Designing a binder for an archaeal YCII-related domain

How does a small protein grip a surface crowded with charges of both signs? This site on an archaeal YCII-related domain-containing protein is made of loops, helices and strands that set acidic and basic side chains beside small nonpolar patches. A partner must match shape and charge well enough to pay for the water it displaces.

The target sequence: MKFDKFTVALLILHEDAPKLSEREENALQDAHMTYLAKLHEEGHILAAGPIAGPKDREIRGLSIYKGSPDEVRTLAGQDPGVREGRYRHQFLDWVVPEGALSLSRARFPRSMAEV

The starting design, a 94-residue minibinder: MSILEKAQDAIKGLGPIPKGLSKEDREEMKNARKKPLSKEVLIKYLKKYIKISEERLANPESEEYKDYYTDEELKRKFEKRLKRRKEILKKLEE

Folding the sequences together gives this model.
Amino acid sequence: MKFDKFTVALLILHEDAPKLSEREENALQDAHMTYLAKLHEEGHILAAGPIAGPKDREIRGLSIYKGSPDEVRTLAGQDPGVREGRYRHQFLDWVVPEGALSLSRARFPRSMAEV
Amino acid sequence: MSILEKAQDAIKGLGPIPKGLSKEDREEMKNARKKPLSKEVLIKYLKKYIKISEERLANPESEEYKDYYTDEELKRKFEKRLKRRKEILKKLEE
């Protein structure tokens, strides 16, 4: 049996994240979403979305990348949310049977206004 | 803004509660996001947060944090926030 391999990026609210006003938080969230949408358009991200849960949860999102962890670290490191110190990532290998994952090319939202 | 309000903001950030805290401290911090903390409690947690931050900055090559504490711009941002927390603590202890 053949397998497909993806890099899963967990978006984690950084333990040292700065305190932001609601306005600052919304602006940074919009910039983050715009960046993810760009990576998706460019074919680097196959799917991405927020992770729901308790308010004190560490994990805030999950992205599925087509690339090695090293390649993904470079791309993910340019995320405005990472650059401002709000988020950090954990990268994991995800191995599935070949063809088990089929994802549409649906457009990603670029801001909270589109959600 | 008063020093007590600045200390509340420095502790009640949106980040996850540090794993280096005991179960009792983690529960207290969860409740702290619901109400103002006393000066004594603020000093306690500023000291704990400062210690955790210093440990992370001292280990920038760890696999978990290397992308953040070896990136010069991000490291500088975290150092600036650590310095501000120390300034707040110093004023609280006067």

Nothing here rests on binding measurements; every structure and effect is predicted. Each mutant is built on the running best, initially the starting design, and compared with it.

1. Problem: Binder E63 has no lasting target contact, Y68 rests against target R88, and binder R85 forms a salt bridge with target D16. Is E63→S/Y68→W/R85→N predicted to bind more weakly than the running best, or more strongly? Solution: Much more weakly, most likely, with no reliable pose. Neutral asparagine cannot keep the salt bridge, and tryptophan may fit poorly, but their effects cannot be separated.

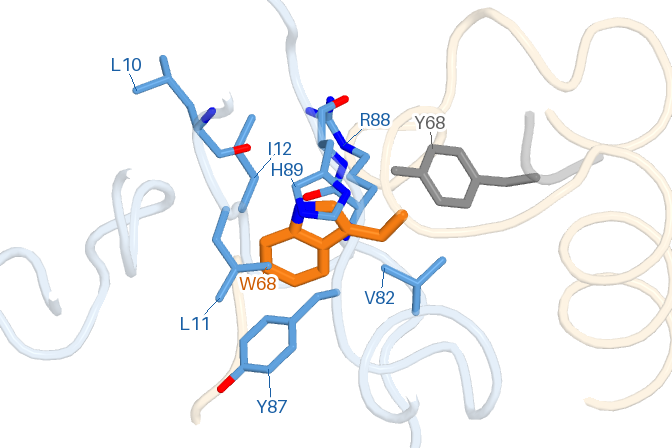
Y68→W near target V82, Y87 and R88, with the old side chain gray, the new one orange and target residues blue. These views use one predicted model apiece and draw its polar contacts as dashes; only those that persist from model to model count as bonds in the text.

2. Problem: Y49, in binder helix 3, makes no steady contact with the target. In which direction does Y49→R shift predicted affinity? Solution: Downward; computed affinity likely drops. The model cannot place this mutant with confidence, and the contacts offer no explanation.

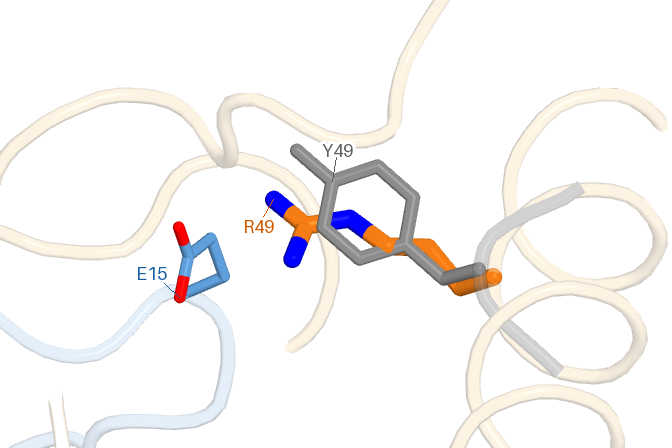
Y49→R beside target E15.

3. Problem: Binder L14, in a loop, and Y49 lack steady contacts, while binder K19 forms a salt bridge with target E58. Is L14→S/K19→S/Y49→R expected to be a stronger or weaker binder? Solution: Stronger, by prediction, and it becomes the running best. S14 grazes target L13, H14 and E15, S19 gives up the salt bridge, and R49 lies against target E15. Binder R56 switches its salt bridge from target D16 to E15. Since Y49→R alone fares worse, one or both serines seem to matter, perhaps by letting the loop settle differently.

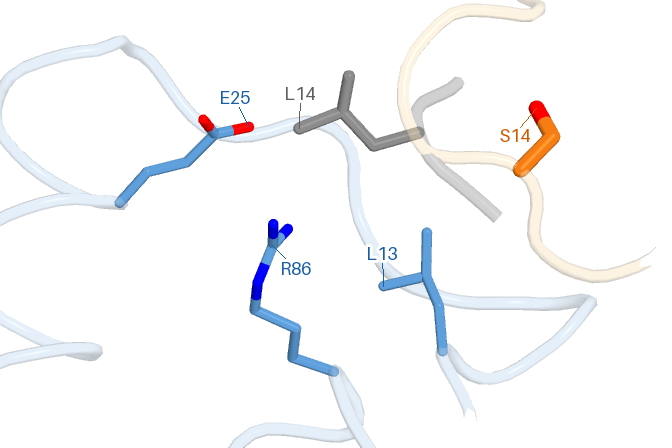
L14→S with target L13, E25 and R86.

4. Problem: In one binder loop, E63 now pairs with target R73, Y69 touches target H14 and hydrogen-bonds to D16, and D71 pairs with target R83. Does E63→L/Y69→K/D71→S increase modelled binding, decrease it or leave it unchanged? Solution: Predicted binding is greatly decreased, and no dependable pose emerges. Stripping acids from opposite the target's arginines, along with an aromatic contact, plausibly detaches this loop.

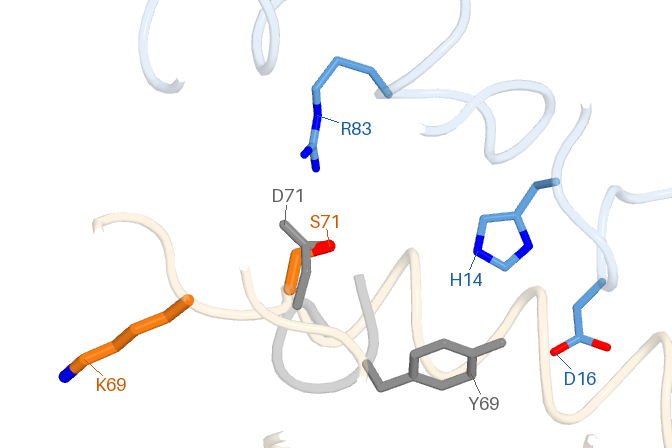
Y69→K/D71→S with target H14, D16 and R83.

5. Problem: F78, in binder helix 4, nestles against target H14, D16 and G85. Would F78→W be expected to bind more weakly or more strongly? Solution: Far more weakly, most likely, and its placement is uncertain. The larger ring may lack room among the neighbors it has in this design.

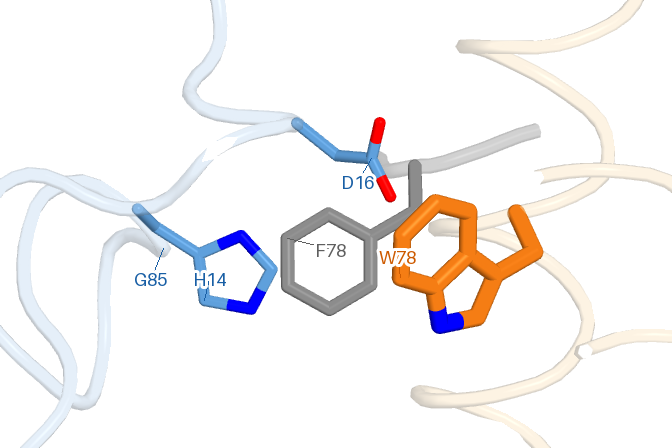
F78→W with target H14, D16 and G85.

6. Problem: R81, also in binder helix 4, leans on target D16 and hydrogen-bonds to the backbone of A17. Which way does R81→G move computed affinity? Solution: Downward; predicted affinity drops steeply, with no trustworthy pose. Glycine erases those contacts and also favors helices poorly, so the cost may lie in the binder's own structure.

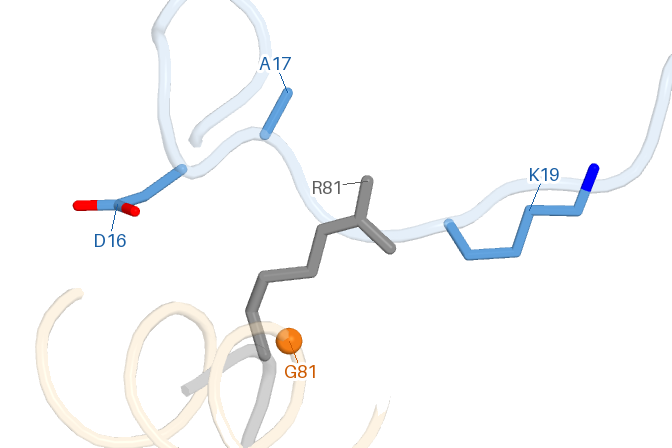
R81→G with target D16, A17 and K19.

7. Problem: Binder K77, in helix 4, touches target P18 and forms a salt bridge with E84. Is K77→R modelled as a stronger or weaker binder? Solution: Much weaker, the model predicts, and it finds no convincing pose. The charge is preserved, so the length and shape of lysine may be what suits this spot.

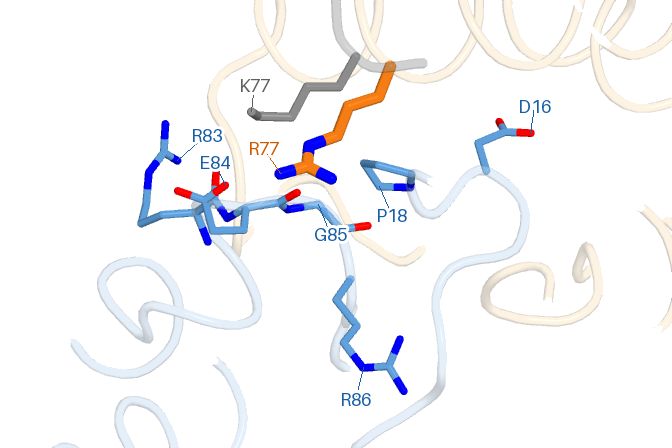
K77→R with target P18, R83 and E84.

8. Problem: Binder loop residue I17 just brushes target D56. Is computed binding increased, decreased or unchanged by I17→E? Solution: Sharply decreased, by prediction, with the pose left unresolved. A new carboxylate near target D56 and the acidic E15 and D16 probably meets repulsion.

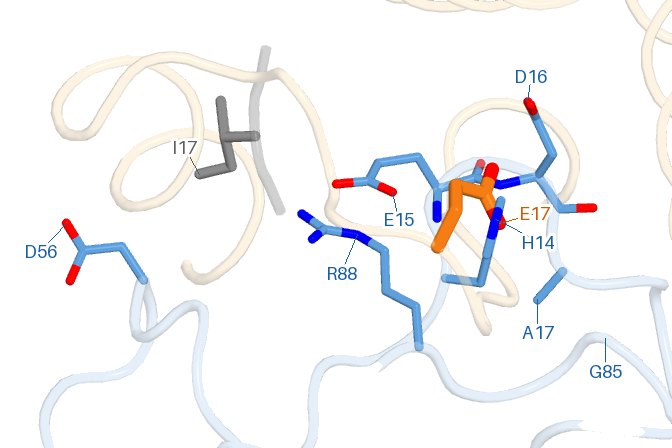
I17→E with target E15, D16 and D56.

9. Problem: Binder G20, in the same loop, has no persistent target contact. Is G20→D predicted to bind more weakly or more strongly? Solution: More strongly, most likely, so D20 is carried forward. It makes no steady contact either, and the only new proximity is between like charges, binder R56 and target R88. The contacts do not explain the gain; aspartate might restrain a flexible loop.

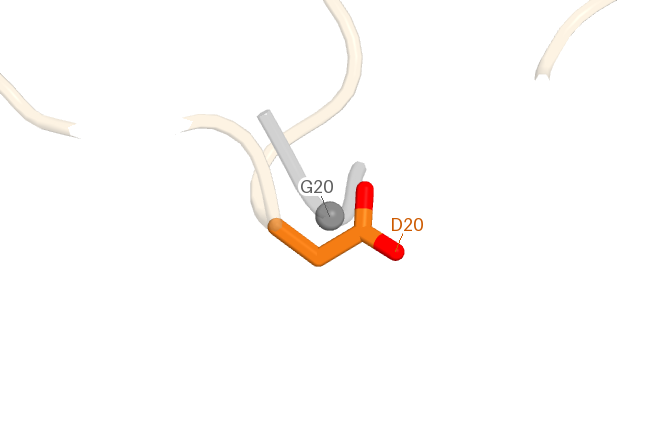
G20→D, with no target residue near enough to draw.

10. Problem: Binder G13 skims target L13, H14 and A17, binder I17 now lies on target D56 with a hydrogen bond between their backbones, and binder E64 grazes target R88. Where does G13→R/I17→E/E64→Q send predicted affinity? Solution: Downward; modelled affinity falls a long way, and no firm pose results. I17→E is already costly alone and may suffice, so we learn little about its companions.

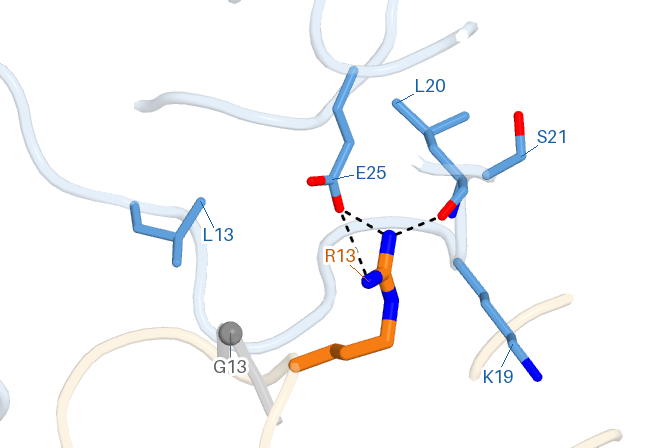
G13→R with target L13, K19 and E25.

11. Problem: Binder loop residue T70 has no steady contact, F78 sits against target H14, D16 and G85, and binder R81 engages target D16 and A17. Is T70→P/F78→W/R81→N predicted to be a stronger or weaker binder? Solution: Stronger, as modelled, and all three replacements are kept. The pose shifts: P70 meets target G77, W78 takes over the phenylalanine's contacts, and N81 makes no steady contact. Binder R49 and R56 gain salt bridges to target D16, while binder I17 and K30 stop packing against target D56. Why might tryptophan fit now? Perhaps the shorter residue at 81 makes room, or proline resets the loop, but no replacement can claim the credit alone.

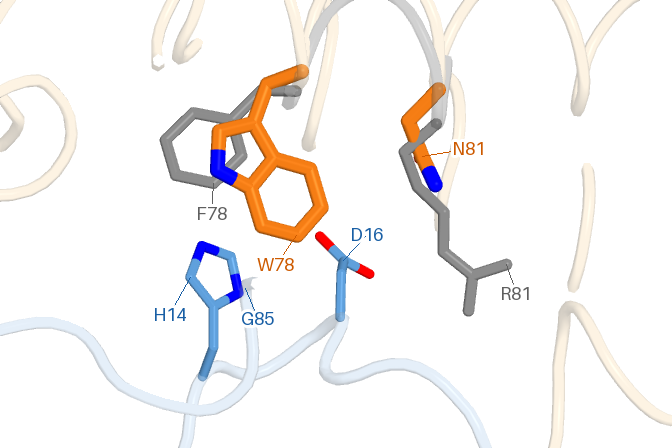
F78→W/R81→N with target H14, D16 and G85.

12. Problem: Binder K66 sits near the like charge of target R73, and binder D71 forms a salt bridge with target R83. Does K66→E/D71→H increase predicted binding, decrease it or leave it unchanged? Solution: Computed binding is heavily decreased, with no credible pose. Reversing the charge at 66 looks helpful on paper, but losing the aspartate opposite R83 may outweigh any benefit.

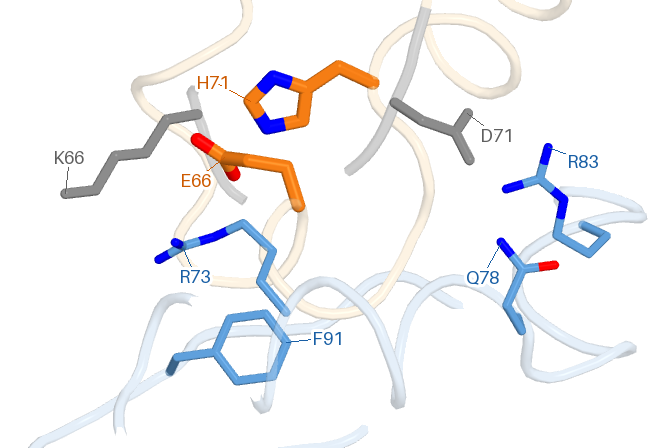
K66→E/D71→H with target R73, Q78 and R83.

13. Problem: Binder S19 lightly touches target E58, P70 rests on target G77, and D71 pairs with target R83. Would S19→K/P70→T/D71→W be expected to bind more weakly or more strongly? Solution: Much more weakly, most likely, and the model settles on no pose. Two replacements restore starting residues, while the third removes a salt bridge. Every mutant lacking D71 fares badly, which suggests it matters, though it is never replaced alone.

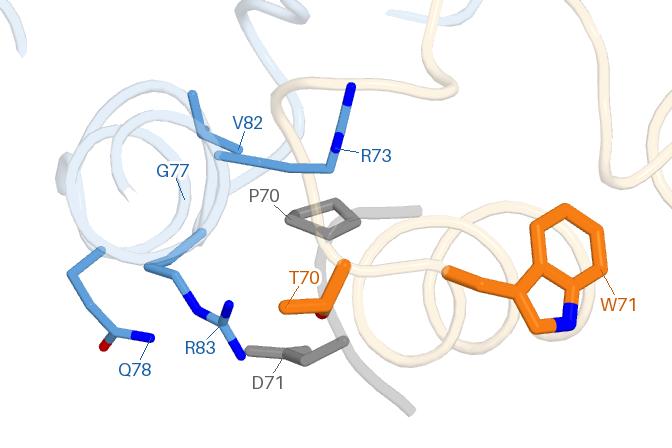
P70→T/D71→W with target G77, V82 and R83.

14. Problem: E73, in binder helix 4, also forms a salt bridge with target R83. In which direction does E73→W shift modelled affinity? Solution: Downward; affinity is expected to drop a great deal. W73 does lie against R83, but the pose moves and binder P16 loses touch with target L13. Aromatic packing appears to be a poor substitute for opposite charge here.

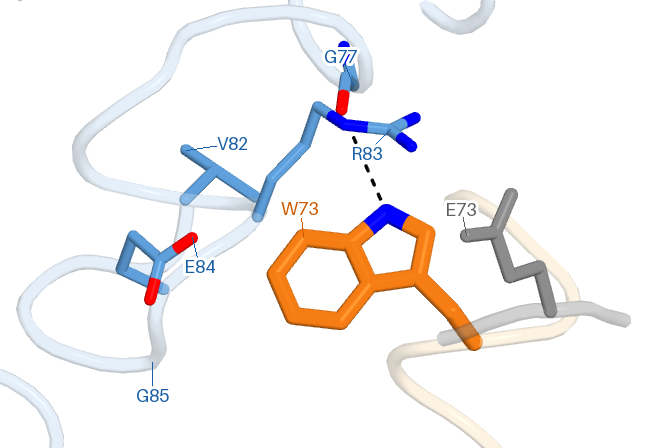
E73→W with target V82, R83 and E84.

15. Problem: Binder S14 now hydrogen-bonds to the backbone of target P18 and L20, the binder's own P18 has no steady contact, and binder K77 hydrogen-bonds to the backbone of target R83. Is S14→A/P18→S/K77→T expected to be a stronger or weaker binder? Solution: Far weaker, according to the model. A14 makes a backbone hydrogen bond with target A17 and S18 touches target E15, but T77 loses contact. The missing serine hydroxyl and the lost reach of lysine are both plausible causes.

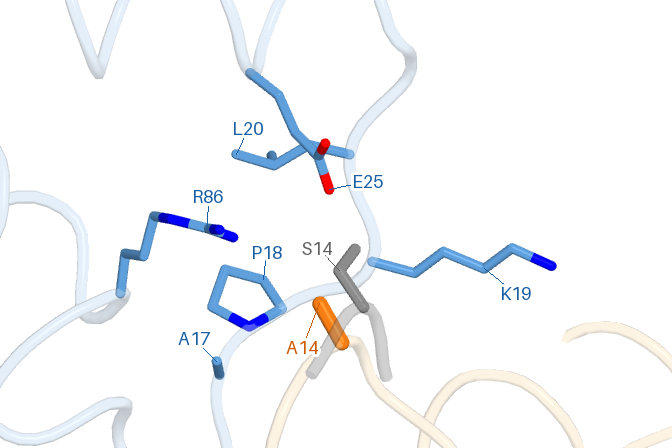
S14→A with target A17, P18 and L20.

16. Problem: Binder P16 packs against target L13 and E58, while binder loop residue E61 has no lasting contact. Is modelled binding increased, decreased or unchanged by P16→G/E61→D? Solution: Increased, by prediction, and this becomes the running best. G16 only grazes target L13, and D61 stays out of contact. Elsewhere, binder D9 meets target K19, D20 meets target E15, and binder K30 forms a salt bridge with target D56. A freer loop may permit these contacts, although D61 could contribute.

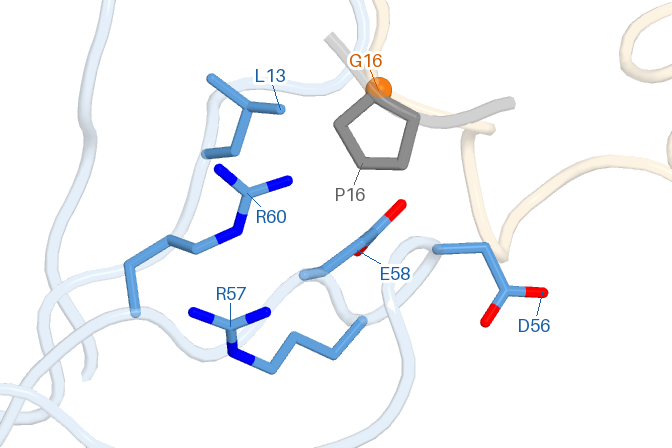
P16→G with target L13, D56 and E58.

17. Problem: Binder R56 and R85 both form salt bridges with target D16, and binder L74 lies against target R83. Is R56→M/L74→I/R85→Q predicted to bind more weakly or more strongly? Solution: Far more weakly, most likely, without a reliable pose. Withdrawing positive charge from around D16 is the likeliest cause, though branched isoleucine may also disturb helix 4.

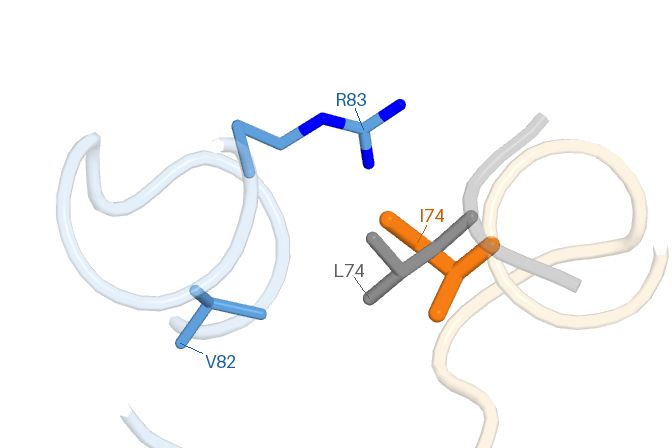
L74→I with target V82 and R83.

The overall best is mutant 16, which carries L14→S/P16→G/K19→S/G20→D/Y49→R/E61→D/T70→P/F78→W/R81→N. Its interface is modelled with confidence, and its predicted binding is far better than that of the starting design.

Its sequence: MSILEKAQDAIKGSGGIPSDLSKEDREEMKNARKKPLSKEVLIKYLKKRIKISEERLANPDSEEYKDYYPDEELKRKWEKNLKRRKEILKKLEE

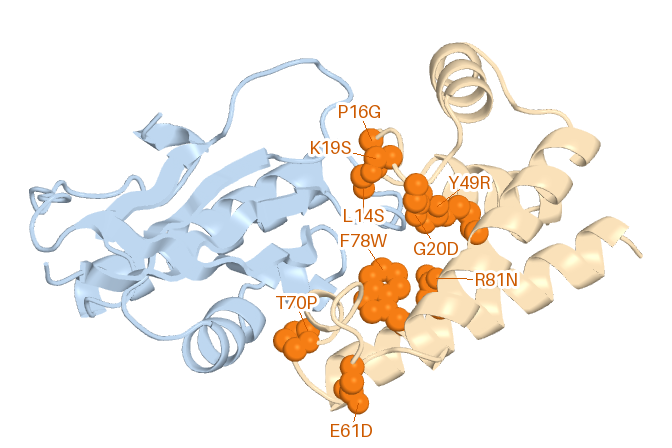
The final complex, with the target pale blue, the binder pale orange and side chains that differ from the start as orange spheres.

So what does this target want? The predictions favor matched charges: binder arginines at 49, 56 and 85 around target D16, and binder acids at 71 and 73 against target R83, with binder L74 packed alongside. Binder D67 pairs with target R73, D9 with target K19, and K30 with target D56, while binder K77 lies against target E84. Many of these roles rest on modelled contacts or combined replacements alone.

The predictions also favor an aromatic ring at binder 78 over target H14, D16 and G85, with tryptophan favored only in company with binder P70 and N81. Binder Y68 offers both packing and hydrogen bonds to target E15 and R88. In the earlier binder loop, they favor serine at 14, which hydrogen-bonds to target R86 and the backbone of P18, along with small residues at 16 and 19 and aspartate at 20.

They disfavor glutamate at binder 17, glycine at 81, arginine in place of lysine at 77, and the loss of charges facing target D16 or R83. Positions 49 and 78 add a caution: a replacement predicted to weaken binding alone can belong to a favored combination.